Student: The target is an Smr domain-containing protein, with this sequence: MSSHILDLHGYRHHEVDLAVENFIYLNQEEMPLTIICGNSEKMLSLVRIVLDRSNAEYYDGEGYEYGQIKVHRLI

The starting binder is an antibody Fv: VH: EVQLQQSGAELVKPGASVKLSCKASGYTFTDKHMHWVKQRPGRGLEWIGRIYPKNGITKYNEKFKSKATLTVDKPSSTAYMQLSSLTSEDSAVYYCARDNRSLKSILDYWGQGTTLTVSS VL: QAVVTQESALTTSPGETVTLTCRSSTGAVTTANYANWVQEKPDHLFTGLIGGTSNRLPGVPARFSGSLIGNKAALTITGAQTEDEAIYFCALLYNSLVVFGGGTKLTVL

Backbone model:
């Protein structure tokens, strides 16, 4: 898998917190990072909670990139 | 060549504080996190925490949050760990170790360890 | 707090293949845990071997490999040598915190 993409398809919601926080910690040299959340508002919300906690600068994907979050830096 | 040179052995009294050092060379000090690890005989390894030298941000194992304080001095490429209110439970060998995030390694190079003995 | 469990001790012979395992109390170990393996030789000589489940670090002999087997991280030594007698620790990442296993003492007879 690419070191700048985390695909959360198939993840249970309780696994997301760990996976996202580990991913951004260990891959921050390869920013921008892409987190693929699918069409789940719950998954997007869980990811945003981790990113906010980590003081990350991120943007939601729009249009055909809906369900993706792009992480540009850790502040 | 990457090297982490730690300070010498310490013999201290209970209740005192000690500051251990770890001087890095062979890489850009501010590019990698520095981790600290405790080893007691027969007890394996315990992760204490880490510091990012670029900005001084730390992360601690909750068990050590009131015991250890991690700092860095960028000009000398040296990481420090202060241990406070020492007890016999703090007698151990302490290591610094560098991460290498491009290889997803938390602990690729290690210092030689500093033996701390807390004795009355 | 997660507990990471390793075999306490294993014995092998020169030329044999041996596999050490690393289990998480919280569930299956996956690539999201970024398993690391570290070797301790006498006089507190620590050397990183494997990062991110399977990435061999520079200078580490090719006989060392990392993988996931079942629900555990694994370190395999293919063609063990007498100098591989050491204590091996795994470390797993939980929300950017590091948890070590108890260590496996490998004896090569």
């Amino acid at each position: 898998m690419s070191s700048h993409i985390l695909d959360l398809h198939g993840y249970r919601h309780h696994e997301v917190d760990l996976a996202v926080e580990n991913f951004i910690y260990l891959n921050q040299e390869e920013m921008p990072l892409t987190i693929i959340c699918g069409n789940s508002e719950k998954m997007l919300s869980l990811v945003r909670i981790v990113l906010d906690r980590s003081n990350a600068e991120y943007y939601d994907g729009e249009g055909y990139e809906y369900g993706q979050i792009k992480v540009h830096r850790l502040i | 060549e990457v090297q982490l040179q730690q300070s010498g052995a310490e013999l201290v009294k209970p209740g005192a504080s000690v500051k251990l050092s770890c001087k890095a060379s062979g890489y850009t000090f501010t590019d990698k996190h520095m981790h600290w690890v405790k080893q007691r005989p027969g007890r394996g390894l315990e992760w204490i925490g880490r510091i990012y030298p670029k900005n001084g941000i730390t992360k601690y194992n909750e068990k050590f949050k009131s015991k250890a304080t991690l700092t860095v001095d960028k000009p000398s490429s040296t990481a420090y760990m202060q241990l406070s209110s020492l007890t016999s439970e703090d007698s151990a060998v302490y290591y610094c170790a560098r991460d290498n995030r491009s290889l997803k390694s938390i602990l690729d190079y290690w210092g030689q360890g500093t033996t701390l003995t807390v004795s009355s | 707090q997660a507990v990471v469990t390793q075999e306490s001790a294993l014995t092998t012979s020169p030329g044999e293949t041996v596999t050490l395992t690393c289990r998480s109390s919280t569930g299956a170990v996956t690539t999201a845990n970024y398993a690391n393996w570290v070797q301790e030789k006498p006089d507190h000589l620590f050397t990183g071997l494997i990062g991110g489940t399977s990435n061999r670090l520079p200078g580490v002999p090719a006989r060392f490999s990392g993988s996931l087997i079942g629900n555990k991280a694994a370190l395999t030594i293919t063609g063990a040598q007498t100098e591989d007698e050491a204590i091996y620790f795994c470390a797993l990442l939980y929300n950017s915190l590091v948890v070590f296993g108890g260590g496996t003492k490998l004896t090569v007879l």

Where do they meet?

Tutor: Mainly along a target helix from Asp17 to Asn27 and the loop after it. On the heavy chain (HC), His35 and Asp99 hydrogen-bond to target Tyr25, and Lys59 forms a salt bridge with target Glu21. On the light chain (LC), Ala32, Leu93, Asn95 and Ser96 make backbone hydrogen bonds with target Asn22. Numbering is sequential along each chain. All structures and binding effects here are computed, and none has been tested experimentally.

Student: LC Tyr94, in CDR-L3, rests against target Leu18. What does Y94L do?

Tutor: It is predicted to weaken binding greatly, and the model finds no reliable arrangement for the complex. Leucine may be a poor substitute for the broad ring, though that is uncertain without a dependable structure.

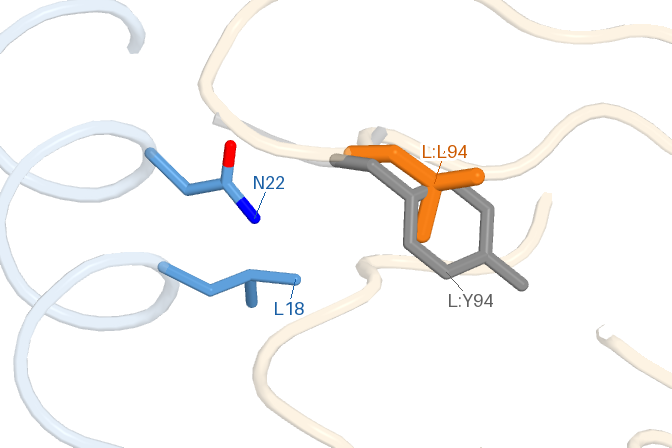
LC Y94L near target Leu18 and Asn22, with the old side chain gray, the new one orange and target residues blue. Here and below, any dashes link polar atoms that lie close in one sampled model; the discussion ignores those that don't recur across predictions.

Student: LC Asn33, in CDR-L1, only grazes target Leu18 and Asn22. What about N33M?

Tutor: This variant is expected to be a stronger binder and becomes the parent sequence. Methionine packs against Leu18, probably because a flexible, nonpolar chain suits that hydrophobic surface better than a short amide.

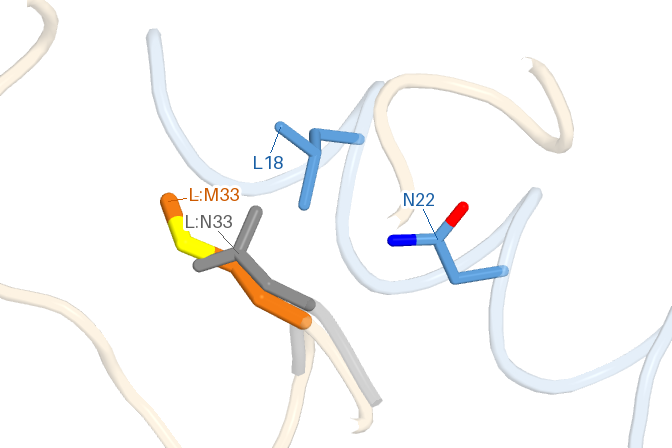
LC N33M near target Leu18 and Asn22.

Student: HC Ser102, in CDR-H3, brushes target Glu29. And S102K?

Tutor: Predicted binding is essentially unchanged, so the serine stays. The lysine just reaches target Glu30 without forming a salt bridge, so nearby opposite charges seem insufficient here.

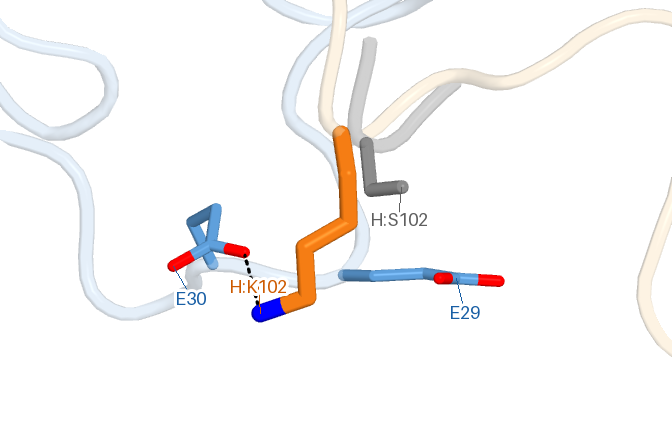
HC S102K near target Glu29 and Glu30.

Student: Suppose S102K comes with HC I106R, whose isoleucine lightly touches target Tyr25?

Tutor: The pair is predicted to weaken binding sharply and is dropped. Lys102 skims Glu29, and Arg106 has no lasting target contact. Since S102K alone is neutral, suspicion falls on the arginine, which may disturb packing within CDR-H3.

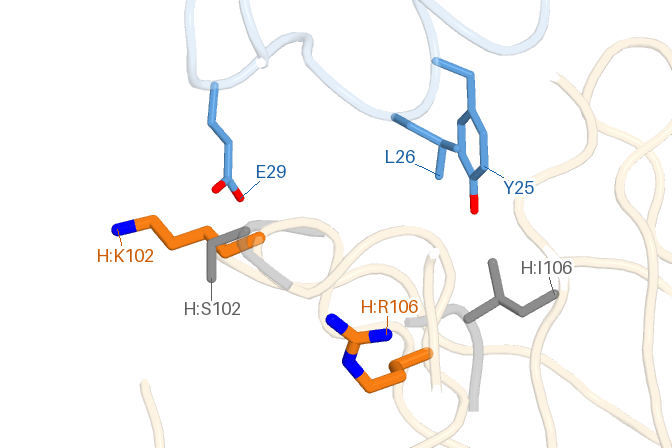
HC I106R and S102K near target Tyr25, Leu26 and Glu29.

Student: LC Thr31 packs against target Met1, while LC Tyr34 lies against target Asn22, Phe23 and Leu26 and hydrogen-bonds to Asn27. How do T31I and Y34M fare together?

Tutor: The result is expected to be a weaker binder, so neither is kept. Ile31 has no consistent target contact, and Met34 retains only Leu26. Losing the ring and its hydroxyl plausibly hurts, but either edit could be responsible.

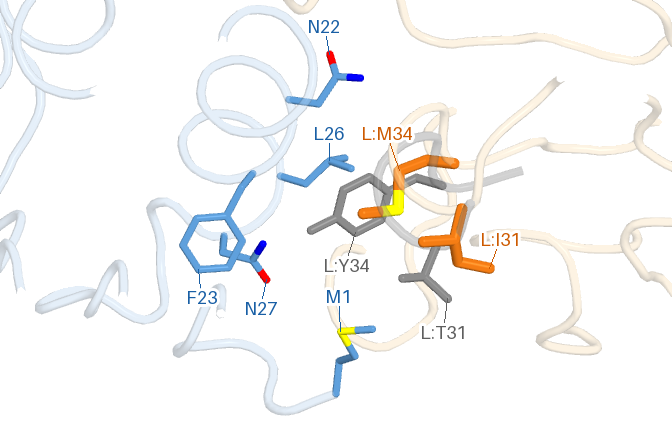
LC Y34M and T31I near target Met1, Asn22, Phe23, Leu26 and Asn27.

Student: HC Lys104, in CDR-H3, hydrogen-bonds to target Asn27. What happens with K104I?

Tutor: It is predicted to weaken binding, and the parent sequence stands. Isoleucine makes no persistent target contact. It is shorter and its side chain cannot hydrogen-bond, which likely explains the loss.

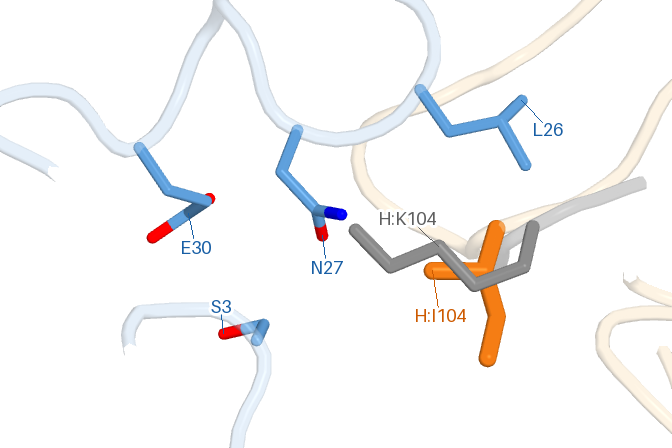
HC K104I near target Ser3, Leu26, Asn27 and Glu30.

Student: What if LC T31I and Y94L are combined, replacing the residues that touch target Met1 and Leu18?

Tutor: We expect a weaker binder and keep the parent sequence. Leu94 still meets Leu18, but Ile31 leaves Met1. Hydrogen bonds also vanish from LC Tyr34 to target Asn27 and from LC Asn95 to the target Asp17 backbone. The loops may shift, though neither edit can be singled out.

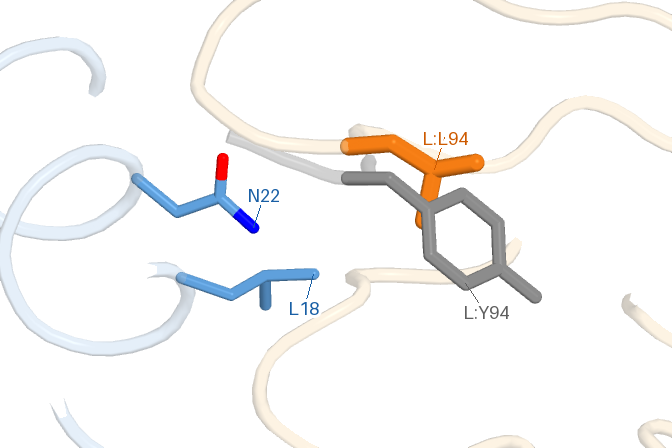
LC Y94L near target Leu18 and Asn22.

Student: HC Ser102 is at the edge of target Glu29, and LC Met33 sits against target Leu18. What about S102G with M33N?

Tutor: Together they are predicted to weaken binding and are set aside. Gly102 has no regular target contact, and Asn33 again only grazes Leu18 and Asn22. That fits the earlier benefit of methionine, although glycine may contribute.

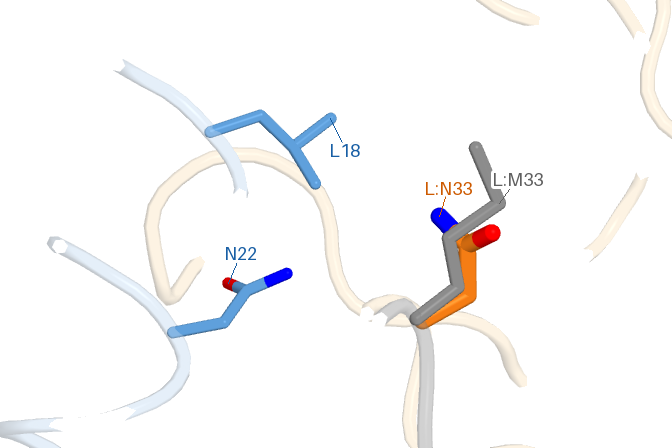
LC M33N near target Leu18 and Asn22.

Student: Back to HC Lys104 and its hydrogen bond to target Asn27. What does K104W do?

Tutor: It is predicted to strengthen binding, giving a new parent sequence. Tryptophan keeps a hydrogen bond to Asn27 and packs against target Met1, Ser2, Ser3, Leu26 and Asn27. Its ring apparently bridges the target's N-terminus and helix end while offering a donor that isoleucine lacks.

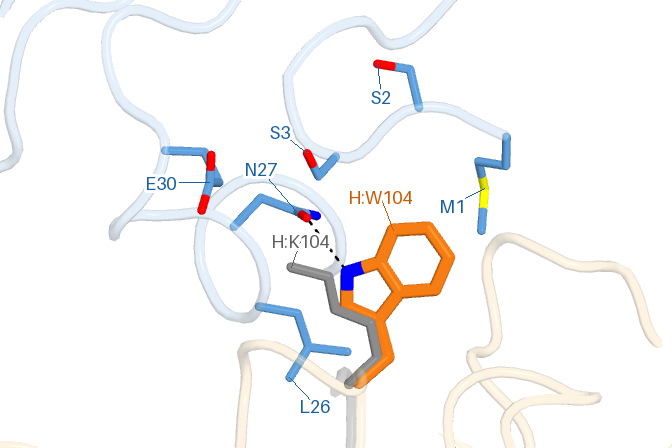
HC K104W near target Met1, Ser2, Ser3, Leu26, Asn27 and Glu30.

Student: LC Thr31 still touches target Met1. LC Tyr34 now contacts Met1, Asn22 and Leu26, with its hydrogen bond to Asn27. How about T31L with Y34H?

Tutor: That variant is expected to be a much weaker binder and goes no further. Leu31 hardly reaches Met1, and His34 keeps only Met1 and Leu26. HC Trp104 gains target Phe23 but also loses its Asn27 hydrogen bond, and LC Ala32 leaves target Tyr11. Histidine may be too short to replace tyrosine, but the edits are not separated.

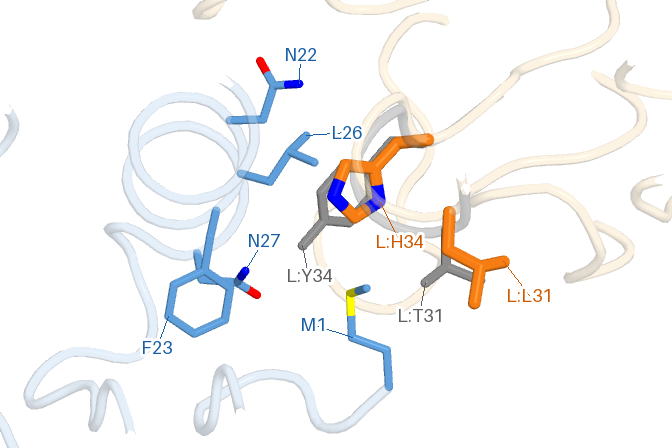
LC Y34H and T31L near target Met1, Asn22, Phe23, Leu26 and Asn27.

Student: LC Leu93, in CDR-L3, packs against target Asn22, Tyr25 and Leu26, besides its backbone hydrogen bond to Asn22. And L93Y?

Tutor: The prediction is for far weaker binding, so leucine stays. Tyrosine preserves the hydrogen bond but no longer packs against Asn22. HC Trp104 loses target Met1 and Leu26, and HC Tyr52 loses a hydrogen bond to target Glu29, though HC Arg101 gains one to the Tyr25 backbone. The larger ring probably crowds this central spot.

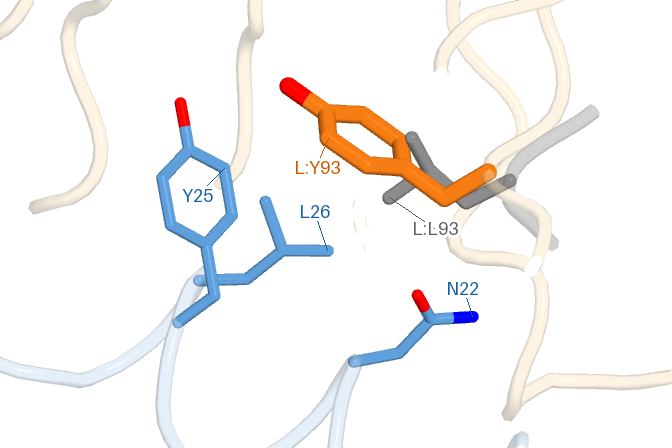
LC L93Y near target Asn22, Tyr25 and Leu26.

Student: HC Trp104 spans the target's N-terminus, Leu26 and Asn27. What follows from W104E?

Tutor: A much weaker binder is expected, and the edit is discarded. Glutamate merely brushes Met1, and LC Tyr34 also loses its hydrogen bond to Asn27. The carboxylate offers neither a broad surface nor a donor, which likely accounts for the drop.

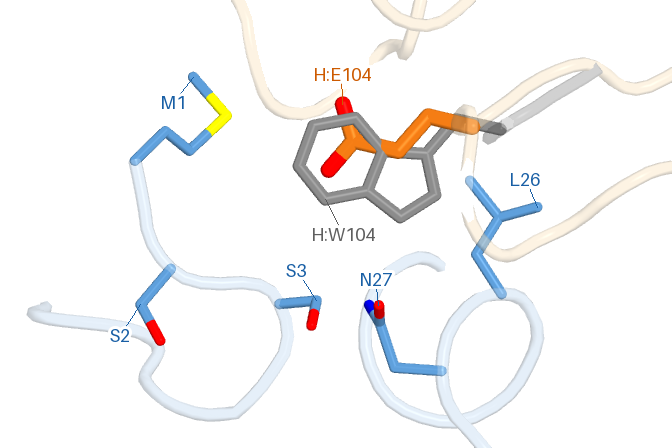
HC W104E near target Met1, Ser2, Ser3, Leu26 and Asn27.

Student: HC Arg101 lies against target Leu26, Gln28 and Glu29, forming a salt bridge with Glu29. HC Ser102 now has no stable target contact. What about R101G with S102K?

Tutor: This pair is predicted to strengthen binding and enters the parent sequence. Gly101 only skims Leu26, Asn27 and Glu29, but Lys102 packs against Glu29 and forms a salt bridge with target Glu30. HC Lys32 takes over the Glu29 salt bridge, with HC Asp31 also drawing close. HC Tyr52 loses its Glu29 hydrogen bond, and LC Thr31 and Ala32 lose target Met1 and Tyr11. Glycine may free the loop to position the lysine, but R101G is never tried alone, so the credit is shared.

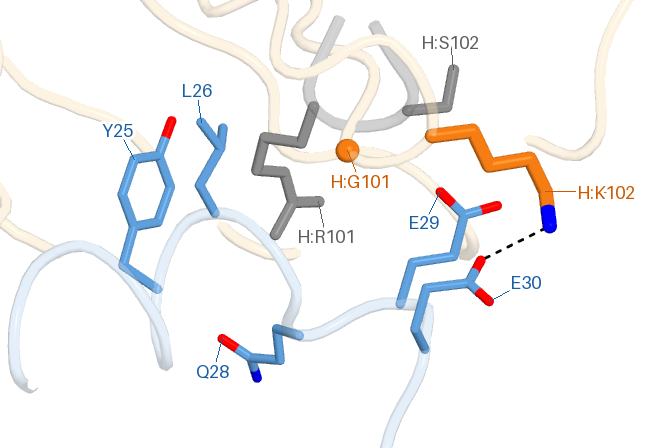
HC R101G and S102K near target Tyr25, Leu26, Gln28, Glu29 and Glu30.

Student: HC Ser105, in CDR-H3, makes glancing contact with target Leu26. What does S105D do?

Tutor: It is predicted to weaken binding substantially, so serine remains. Aspartate holds no target contact, HC Asp31 and Lys32 pack less closely around target Glu29, and HC Tyr52 comes off target Gln28. The added charge may reshape the loop, as the small direct contact hardly explains the drop.

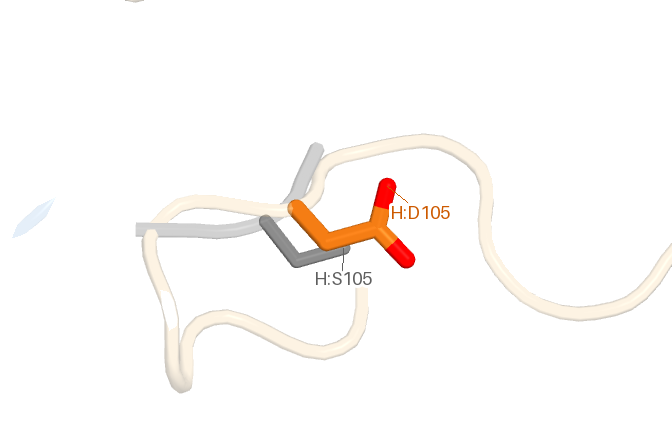
HC S105D, with no target residue close enough to be drawn.

Student: HC Asp31, in CDR-H1, sits near the like charge of target Glu29. And D31E?

Tutor: No appreciable change in binding is predicted, and the parent sequence is retained. Glutamate only just touches Glu29 and carries the same charge, so presumably little changes.

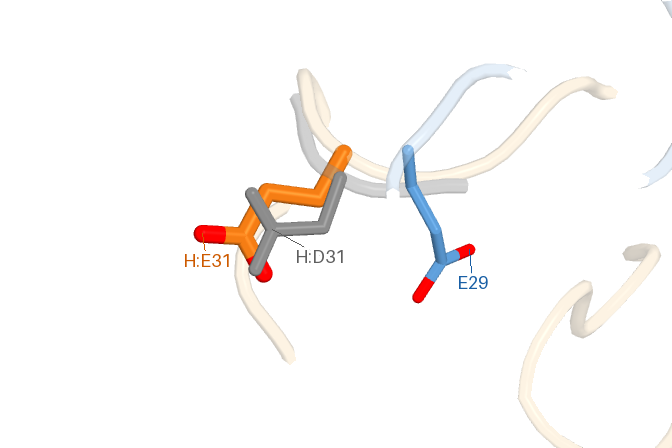
HC D31E near target Glu29.

Student: Which design comes out best overall?

Tutor: The one carrying LC N33M with HC R101G, S102K and K104W. It has a confidently modeled interface and is expected to be a much stronger binder than the start. Its sequence is: VH: EVQLQQSGAELVKPGASVKLSCKASGYTFTDKHMHWVKQRPGRGLEWIGRIYPKNGITKYNEKFKSKATLTVDKPSSTAYMQLSSLTSEDSAVYYCARDNGKLWSILDYWGQGTTLTVSS VL: QAVVTQESALTTSPGETVTLTCRSSTGAVTTAMYANWVQEKPDHLFTGLIGGTSNRLPGVPARFSGSLIGNKAALTITGAQTEDEAIYFCALLYNSLVVFGGGTKLTVL

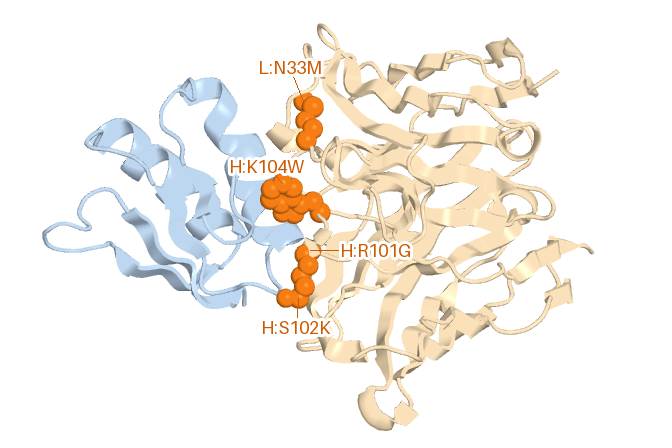
The final complex, with the target pale blue, the binder pale orange and side chains that differ from the start as orange spheres.

Student: So what does this target want from a binder?

Tutor: The predictions favor keeping the polar core: HC His35 and Asp99 at target Tyr25, HC Lys59 at target Glu21, and the LC backbone hydrogen bonds with target Asn22. Around it, they favor nonpolar methionine at LC 33 and tyrosine at LC 94 against target Leu18, with compact leucine at LC 93. Target Leu26 and Asn27 suit aromatic side chains that also hydrogen-bond, namely HC Trp104 and LC Tyr34. Acidic target Glu29 and Glu30 suit HC Lys32 and Lys102, the latter paired with Gly101.

They argue against extra bulk at LC 93, isoleucine or glutamate at HC 104, aspartate at HC 105 and probably arginine at HC 106. Replacing LC Thr31 and Tyr34 together is also predicted to weaken binding.